Designing a nanobody against single-stranded DNA-binding protein

The surface we are looking at combines a short helix, the loop leading into it, and neighbouring strands. It offers an exposed tyrosine, several aliphatic side chains and a lysine, and it belongs to single-stranded DNA-binding protein.

Here is the target: MIKLQVIGNLGRDCTVNNVNGRTVINFSVAHTERYRDSTTGEMKPRTTWVECAYWTDKTAIAPYLKKGSLVYAEGNPDTRTYQTQDGNNKTSLTLRIQNVQLLGSRNNAENAGDGNSTGNNDASMNTQTHSSSTDEGADDLPF

And here is the starting nanobody: EVQLVESGGGLVQAGGSLRLSCVASGIILEESLVAWYRQPPGNERDWVATIYRSGPVYADSVKGRFTVSRDNAKNTLYLQMNSLEPEDTATYYCWDHESDIWGQGTLVTVSS

Here is the predicted structure of the unmutated complex.
Amino acid sequence: MIKLQVIGNLGRDCTVNNVNGRTVINFSVAHTERYRDSTTGEMKPRTTWVECAYWTDKTAIAPYLKKGSLVYAEGNPDTRTYQTQDGNNKTSLTLRIQNVQLLGSRNNAENAGDGNSTGNNDASMNTQTHSSSTDEGADDLPF
Amino acid sequence: EVQLVESGGGLVQAGGSLRLSCVASGIILEESLVAWYRQPPGNERDWVATIYRSGPVYADSVKGRFTVSRDNAKNTLYLQMNSLEPEDTATYYCWDHESDIWGQGTLVTVSS
């Protein structure tokens, strides 16, 4: 048995597709950890992306799988190698979902979904560039 | 063990109203994603409405007519159905996402 578990945030809103009469919910989960750079001694972030496919006809969760949603996801992992237009090889970590749970609002009152000034980005809110901080999770991957 | 028990179904005239209830045990509804589904006669189950921490969401076919709500003290989910139409005729179910458990359903029949 091979199983992958990840806790992280969605980089984009999920998509719901029908493929050969079966429904699939697709989303990407970013997990960020910090490590010490051996050269500079500074703490740096490392982000791992997991490309999820949730095959289900019970799609009630999809409206809650939005950009920035914190989730727990588990299932069967695989890898997919693809080539960029520059000829570079990229490897994608994929996950066929067996279980996905929403974890948001656990740490606070998440009514910030109404887009108020106290939104989801307390960490670096001094900048007032909320849109830029909410976009960082999505811009690195080709898909 | 997780149990979901629906009630409040019955026969109603078009344009009428009903309120369905779903009593939960083995889970805390306030912390759970529990959804209303319906199965029209001879058809597949369709999602209807969900209420979760970020608020209620509805299928397009019921938006503006149905209201989902929750009583946390009674651990009960409600579906207020207004302006009922014959196409709303179905067996209505609760479903819990985490446990993948369905209730037994409650039949709603809307006559013209």
């Amino acid at each position: 048995m091979i199983k992958l578990q990840v806790i992280g945030n969605l980089g984009r809103d999920c998509t719901v597709n029908n493929v050969n009469g079966r429904t699939v919910i697709n989303f990407s989960v970013a997990h960020t950890e910090r490590y010490r750079d051996s050269t500079t001694g500074e703490m740096k972030p490392r982000t791992t992306w997991v490309e999820c496919a949730y095959w289900t006809d019970k799609t009630a969760i999809a409206p809650y799988l939005k950009k920035g949603s914190l989730v727990y996801a588990e299932g069967n992992p695989d890898t997919r190698t693809y080539q960029t237009q520059d000829g570079n090889n990229k490897t994608s970590l994929t996950l066929r979902i067996q279980n996905v749970q929403l974890l948001g609002s656990r740490n606070n009152a998440e009514n910030a979904g109404d887009g108020n000034s106290t939104g989801n980005n307390d960490a670096s809110m001094n900048t007032q560039t909320h849109s830029s901080s909410t976009d960082e999770g999505a811009d690195d991957l080709p898909f | 063990e997780v149990q979901l028990v629906e009630s409040g179904g019955g026969l109603v005239q078009a344009g009428g109203s009903l309120r369905l209830s779903c009593v939960a045990s083995g889970i805390i509804l306030e912390e759970s994603l529990v959804a209303w589904y319906r199965q029209p006669p001879g058809n597949e189950r369709d999602w209807v409405a969900t209420i979760y921490r970020s608020g209620p969401v509805y299928a397009d076919s019921v938006k503006g007519r149905f209201t989902v709500s929750r009583d946390n003290a009674k651990n009960t989910l409600y579906l207020q159905m207004n302006s009922l139409e014959p196409e709303d005729t179905a067996t209505y179910y609760c479903w819990d996402h985490e446990s993948d458990i369905w209730g037994q359903g409650t039949l709603v029949t809307v006559s013209s």

Numbering runs sequentially along each chain, without an antibody scheme. Every structure and every change in binding you will see is computed, and none has been checked by measurement.

At the outset, the binder's Leu33, Thr50, Tyr52 and Val57 gather around target Tyr64. Its Tyr37, Trp95, Asp100 and Trp102 meet target Lys58, while His97 and Glu98 in CDR3 reach the strands. This design is our first running best, and all edits are to the binder.

Candidate 1. Scoring p.Arg53Ile with p.Trp95Gly suggests much poorer binding. Arg53 in CDR2 only grazes target Gly104 and Ser105, while Trp95 in CDR3 lies against target Lys58. The variant has no reliable pose. Losing a large ring beside the lysine is a plausible cause, but the edits are not separated.

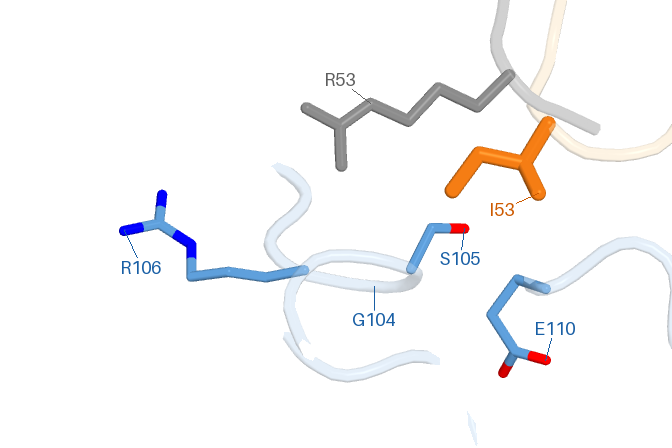
The p.Arg53Ile edit, overlaid on the earlier pose near target Gly104 and Ser105, with the old side chain gray, the new one orange and target residues blue. Here and below, any dashes link polar atoms that lie close in one sampled model; some don't hold up in repeat predictions, and the text doesn't count them.

Candidate 2. For p.Tyr52Met with p.Val57Tyr, both in CDR2, the predicted verdict is inconsequential. Met52 still packs against target Tyr64 and Leu102, trading a hydrogen bond to the Leu102 backbone for one from its own backbone to Tyr64. Tyr57 covers target Pro63 and Tyr64 as valine did, and binder Trp47 reaches Pro63 in the shifted pose. The same surface stays covered, which may explain the tie. We keep the starting design.

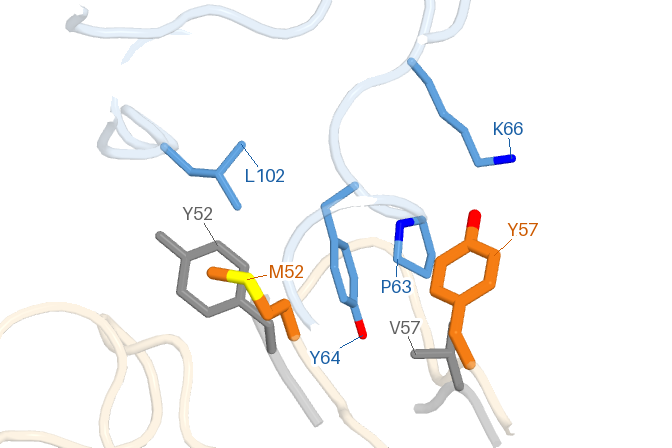
The p.Tyr52Met and p.Val57Tyr edits beside target Pro63, Tyr64 and Leu102.

Candidate 3. With p.Glu98Asn and p.Ser99Asn, predicted binding comes out far weaker than for the running best. In CDR3, Glu98 rests on target Gln101, and Ser99 has no stable partner. The variant cannot be placed with confidence. A shorter, neutral residue at 98 may suit this strand less well, though either edit could be responsible.

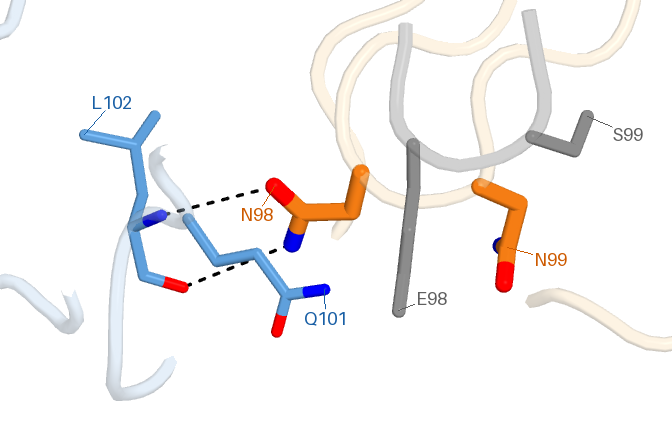
The p.Glu98Asn and p.Ser99Asn edits near target Gln101 and Leu102.

Candidate 4. Scoring p.Glu31Arg with p.Pro56Ala suggests better binding. Position 31 in CDR1 makes no lasting contact with either charge, and position 56 in CDR2 just brushes target Tyr64 before and after. The pose moves, however: binder Thr50 and Trp95 now pack on target Ala60, and Thr50 hydrogen-bonds to its backbone. The benefit looks indirect, and we cannot assign it to one edit. Both go into the new running best.

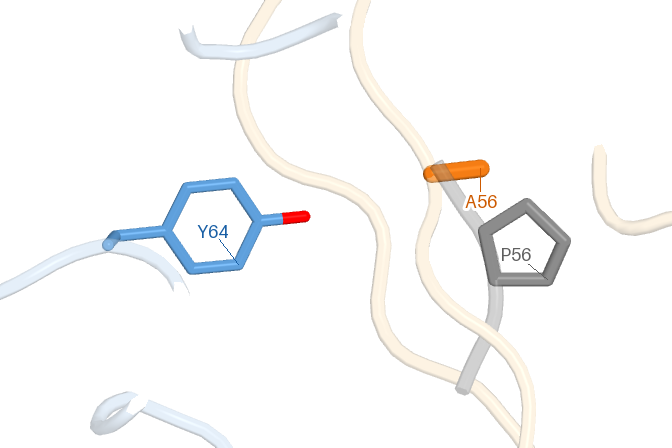
The p.Pro56Ala edit beside target Tyr64.

Candidate 5. For p.Ser54Asp in CDR2, the computed verdict is no real change. Serine hydrogen-bonds to target Glu110, whereas aspartate, sharing that residue's negative charge, finds no regular partner. The bond apparently contributes little. Serine stays.

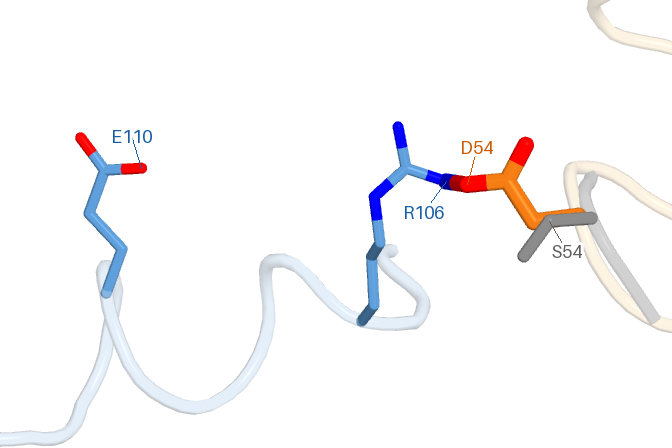
The p.Ser54Asp edit near target Arg106 and Glu110.

Candidate 6. With p.Gly55Val, modelled binding comes out stronger than for the running best. This CDR2 position already hydrogen-bonds to target Tyr64 through its backbone. As the pose adjusts, valine keeps that bond and adds packing against the tyrosine. A nonpolar side chain where there was none probably helps bury the ring. We carry it forward.

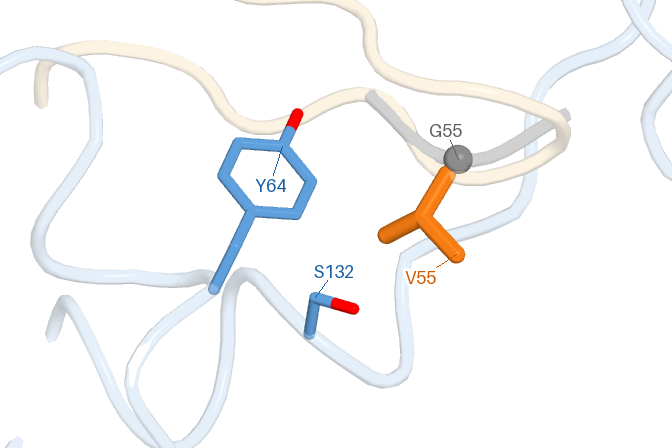
The p.Gly55Val edit near target Tyr64 and Ser132, with the old binder overlaid on the new pose.

Candidate 7. Scoring p.Glu30Tyr with p.Thr50Leu suggests far poorer binding. Glu30 in CDR1 has no consistent contact, but Thr50 in CDR2 sits against target Ala60 and Tyr64, bonding to the latter through its backbone. No trustworthy pose emerges for the variant. Leucine may crowd that spot, though the tyrosine edit could also contribute.

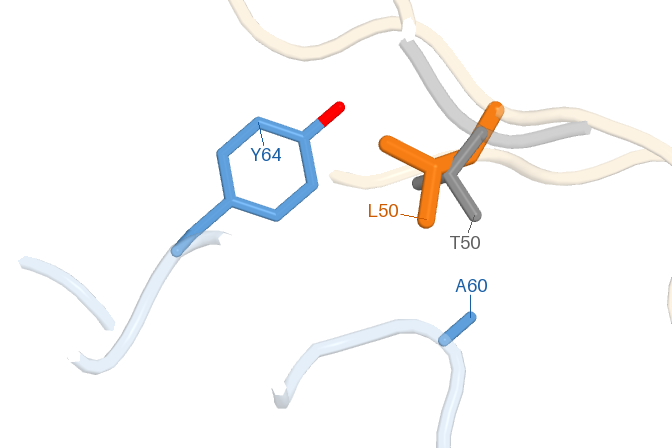
The p.Thr50Leu edit, overlaid on the earlier pose beside target Ala60 and Tyr64.

Candidate 8. For p.Tyr58Glu in CDR2, the predicted verdict is beneficial. Neither side chain holds a contact with the target. The pose shifts, with binder Tyr37 regaining a hydrogen bond to the target's Ala60 backbone and binder Thr50 losing its packing on Ala60. These contacts do not clearly explain the gain. Glu58 joins the running best.

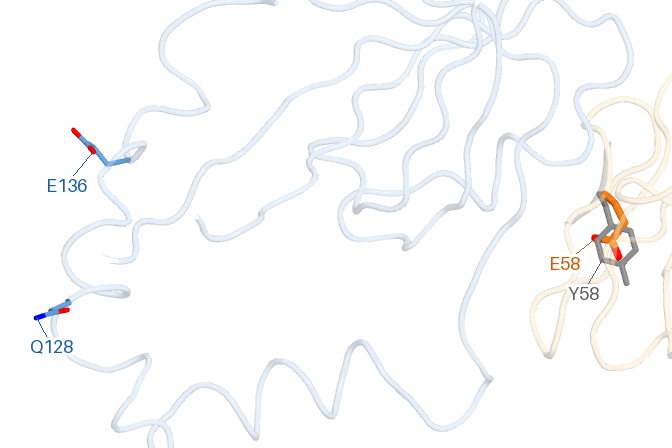
The p.Tyr58Glu edit, shown with target Gln128 and Glu136.

Candidate 9. With p.Leu33Gly and p.Thr50Ile, computed binding comes out much weaker than for the running best. Leu33 in CDR1 spans target Ala60, Ile61 and Tyr64, and glycine gives up all of that. Ile50 keeps the Tyr64 contacts and adds Ala60. In the altered pose, binder His97 leaves target Tyr54, while binder Glu98 gains a hydrogen bond to target Gln101. Uncovering the hydrophobic patch seems costly, but Ile50 may share the blame.

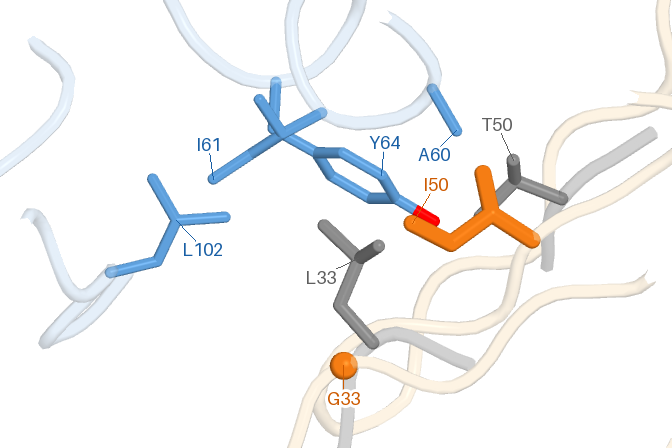
The p.Leu33Gly and p.Thr50Ile edits among target Ala60, Ile61, Tyr64 and Leu102.

Candidate 10. Scoring p.Ile51Val with p.Tyr52Phe suggests essentially unchanged binding. Either residue at CDR2 position 51 only skims target Tyr64. Although the pose moves, Phe52 preserves the packing on target Tyr64 and Leu102 and its own backbone bond to Tyr64. The hydroxyl at 52 therefore seems dispensable. Neither edit is kept.

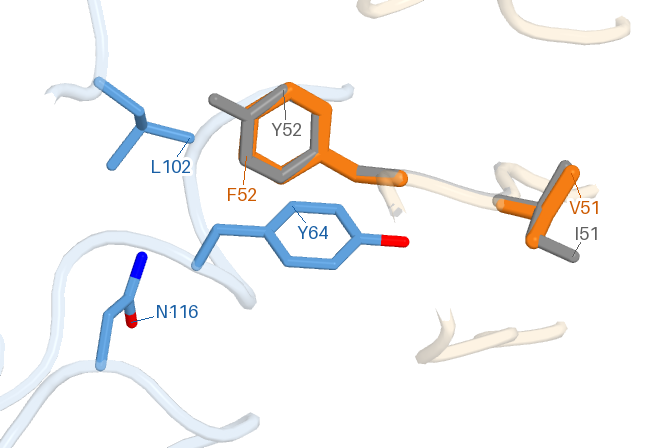
The p.Ile51Val and p.Tyr52Phe edits near target Tyr64 and Leu102, with the old binder overlaid on the new pose.

Candidate 11. For p.Asp100Ile in CDR3, the modelled verdict is detrimental. Aspartate forms a salt bridge with target Lys58, and isoleucine makes no dependable contact in its place. Since this edit comes alone, we can reasonably infer that the charge pair is useful. Aspartate stays.

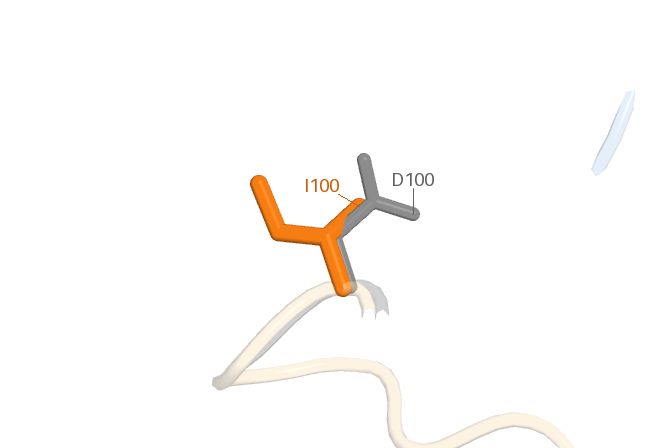
The p.Asp100Ile edit, with the old binder overlaid on the new pose and no target residue near enough to draw.

Candidate 12. With p.Thr50Ile and p.His97Phe, predicted binding comes out far below that of the running best. Phe97 retains histidine's packing on target Tyr54 and Ile61 and touches target Val100, but its ring cannot hydrogen-bond to the Val100 backbone as histidine does. Ile50 gains target Ala60 but drops its backbone bond to Tyr64. As the pose shifts, binder Leu33 loses its packing on Ala60, Tyr37 its bond to that residue, and Glu98 its contact with target Gln101. Extra hydrophobic contact apparently fails to repay these losses, whichever edit causes them.

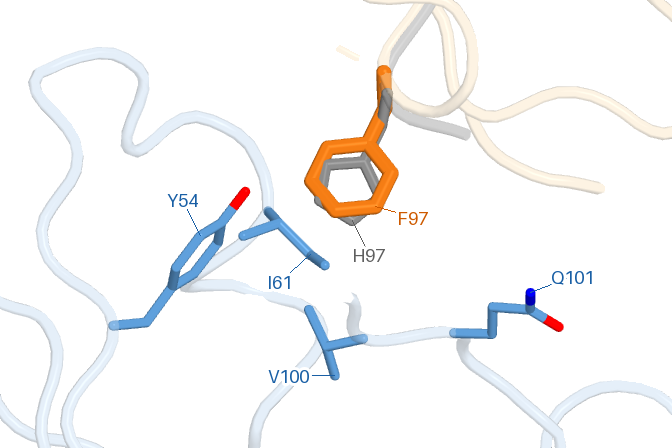
The p.His97Phe edit among target Tyr54, Ile61, Val100 and Gln101.

Candidate 13. Scoring p.Thr50Trp suggests much poorer binding. Threonine lies against target Tyr64 and bonds to it through the backbone; with tryptophan, no convincing pose is found. Here position 50 changes alone. Limited room is a likely explanation, and it also fits the leucine and isoleucine candidates.

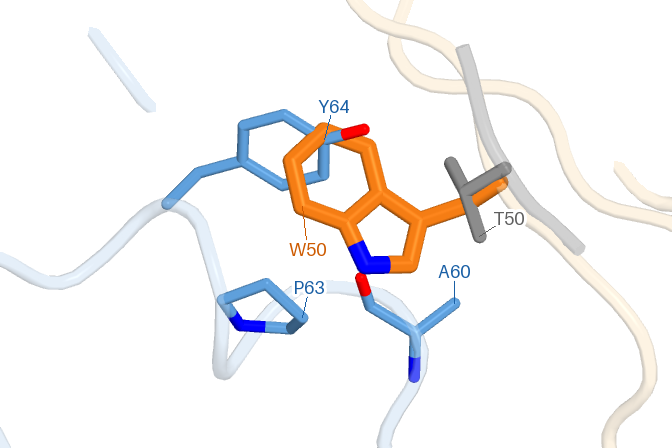
The p.Thr50Trp edit, overlaid on the earlier pose near target Ala60, Pro63 and Tyr64.

Candidate 14. For p.Ile51Leu, the computed verdict is neutral. The pose shifts, but leucine, like isoleucine and valine, makes only glancing contact with target Tyr64. This side chain seems peripheral to the interface, and we keep isoleucine.

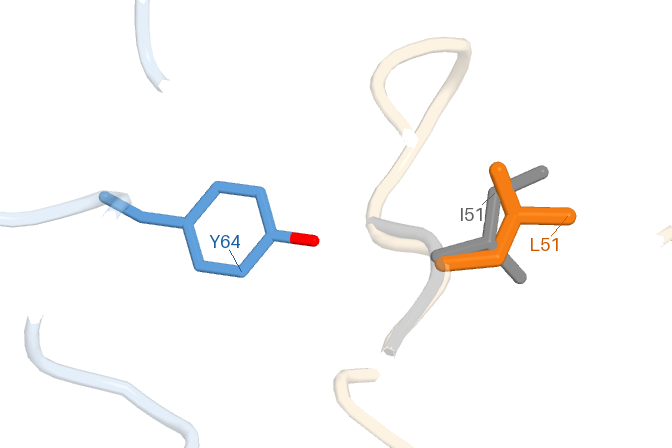
The p.Ile51Leu edit near target Tyr64, with the old binder overlaid on the new pose.

Candidate 15. With p.Tyr52Ser, predicted binding comes out weaker than for the running best. Serine keeps the packing and backbone bond with target Tyr64 but no longer reaches target Leu102. Binder Thr50 recovers its packing and hydrogen bond with target Ala60, seemingly without making up the difference. Tyrosine, methionine and phenylalanine all reach Leu102, so that reach probably matters. Tyrosine stays.

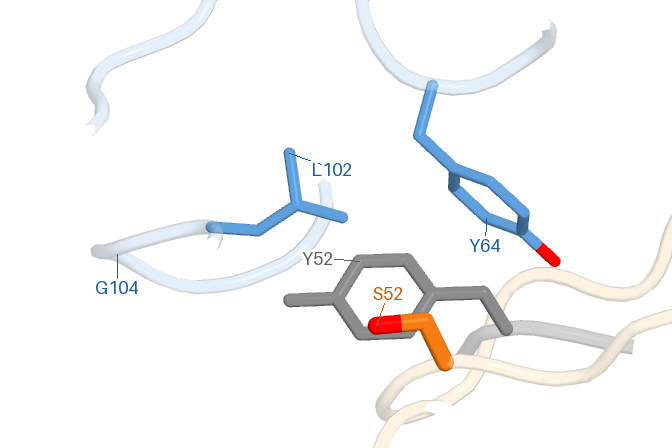
The p.Tyr52Ser edit beside target Tyr64, Leu102 and Gly104.

The best design overall is candidate 8, carrying p.Glu31Arg, p.Gly55Val, p.Pro56Ala and p.Tyr58Glu. It is predicted to bind far better than the starting nanobody, with moderate confidence in the modelled interface.

Here is its sequence: EVQLVESGGGLVQAGGSLRLSCVASGIILERSLVAWYRQPPGNERDWVATIYRSVAVEADSVKGRFTVSRDNAKNTLYLQMNSLEPEDTATYYCWDHESDIWGQGTLVTVSS

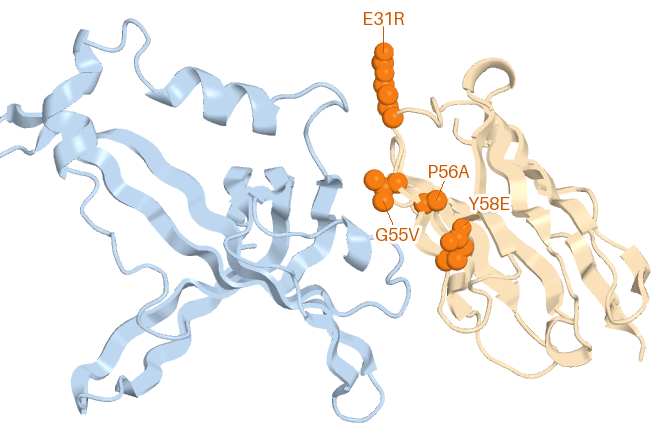
The final complex, with the target pale blue, the binder pale orange and side chains that differ from the start as orange spheres.

So what does this target want? The predictions favor close packing around its Tyr64 and neighbouring hydrophobic residues. On the binder, that means leucine at 33, a small threonine at 50, valine at 55, and a large, mostly nonpolar side chain at 52 that reaches target Leu102.

For target Lys58, they favor an acid at binder position 100, in a design where Tyr37, Trp95 and Trp102 pack against the lysine. Along the strands, they favor keeping the binder's hydrogen-bonding His97 and its Glu98, although the evidence for positions 33, 95, 97 and 98 comes from paired edits. Binder Arg31 with Ala56, and Glu58, are favored for reasons the contacts leave unclear, while 51 and 54 tolerate the changes tried. What the predictions advise against is enlarging position 50, shrinking 52 to serine, or giving up the salt bridge.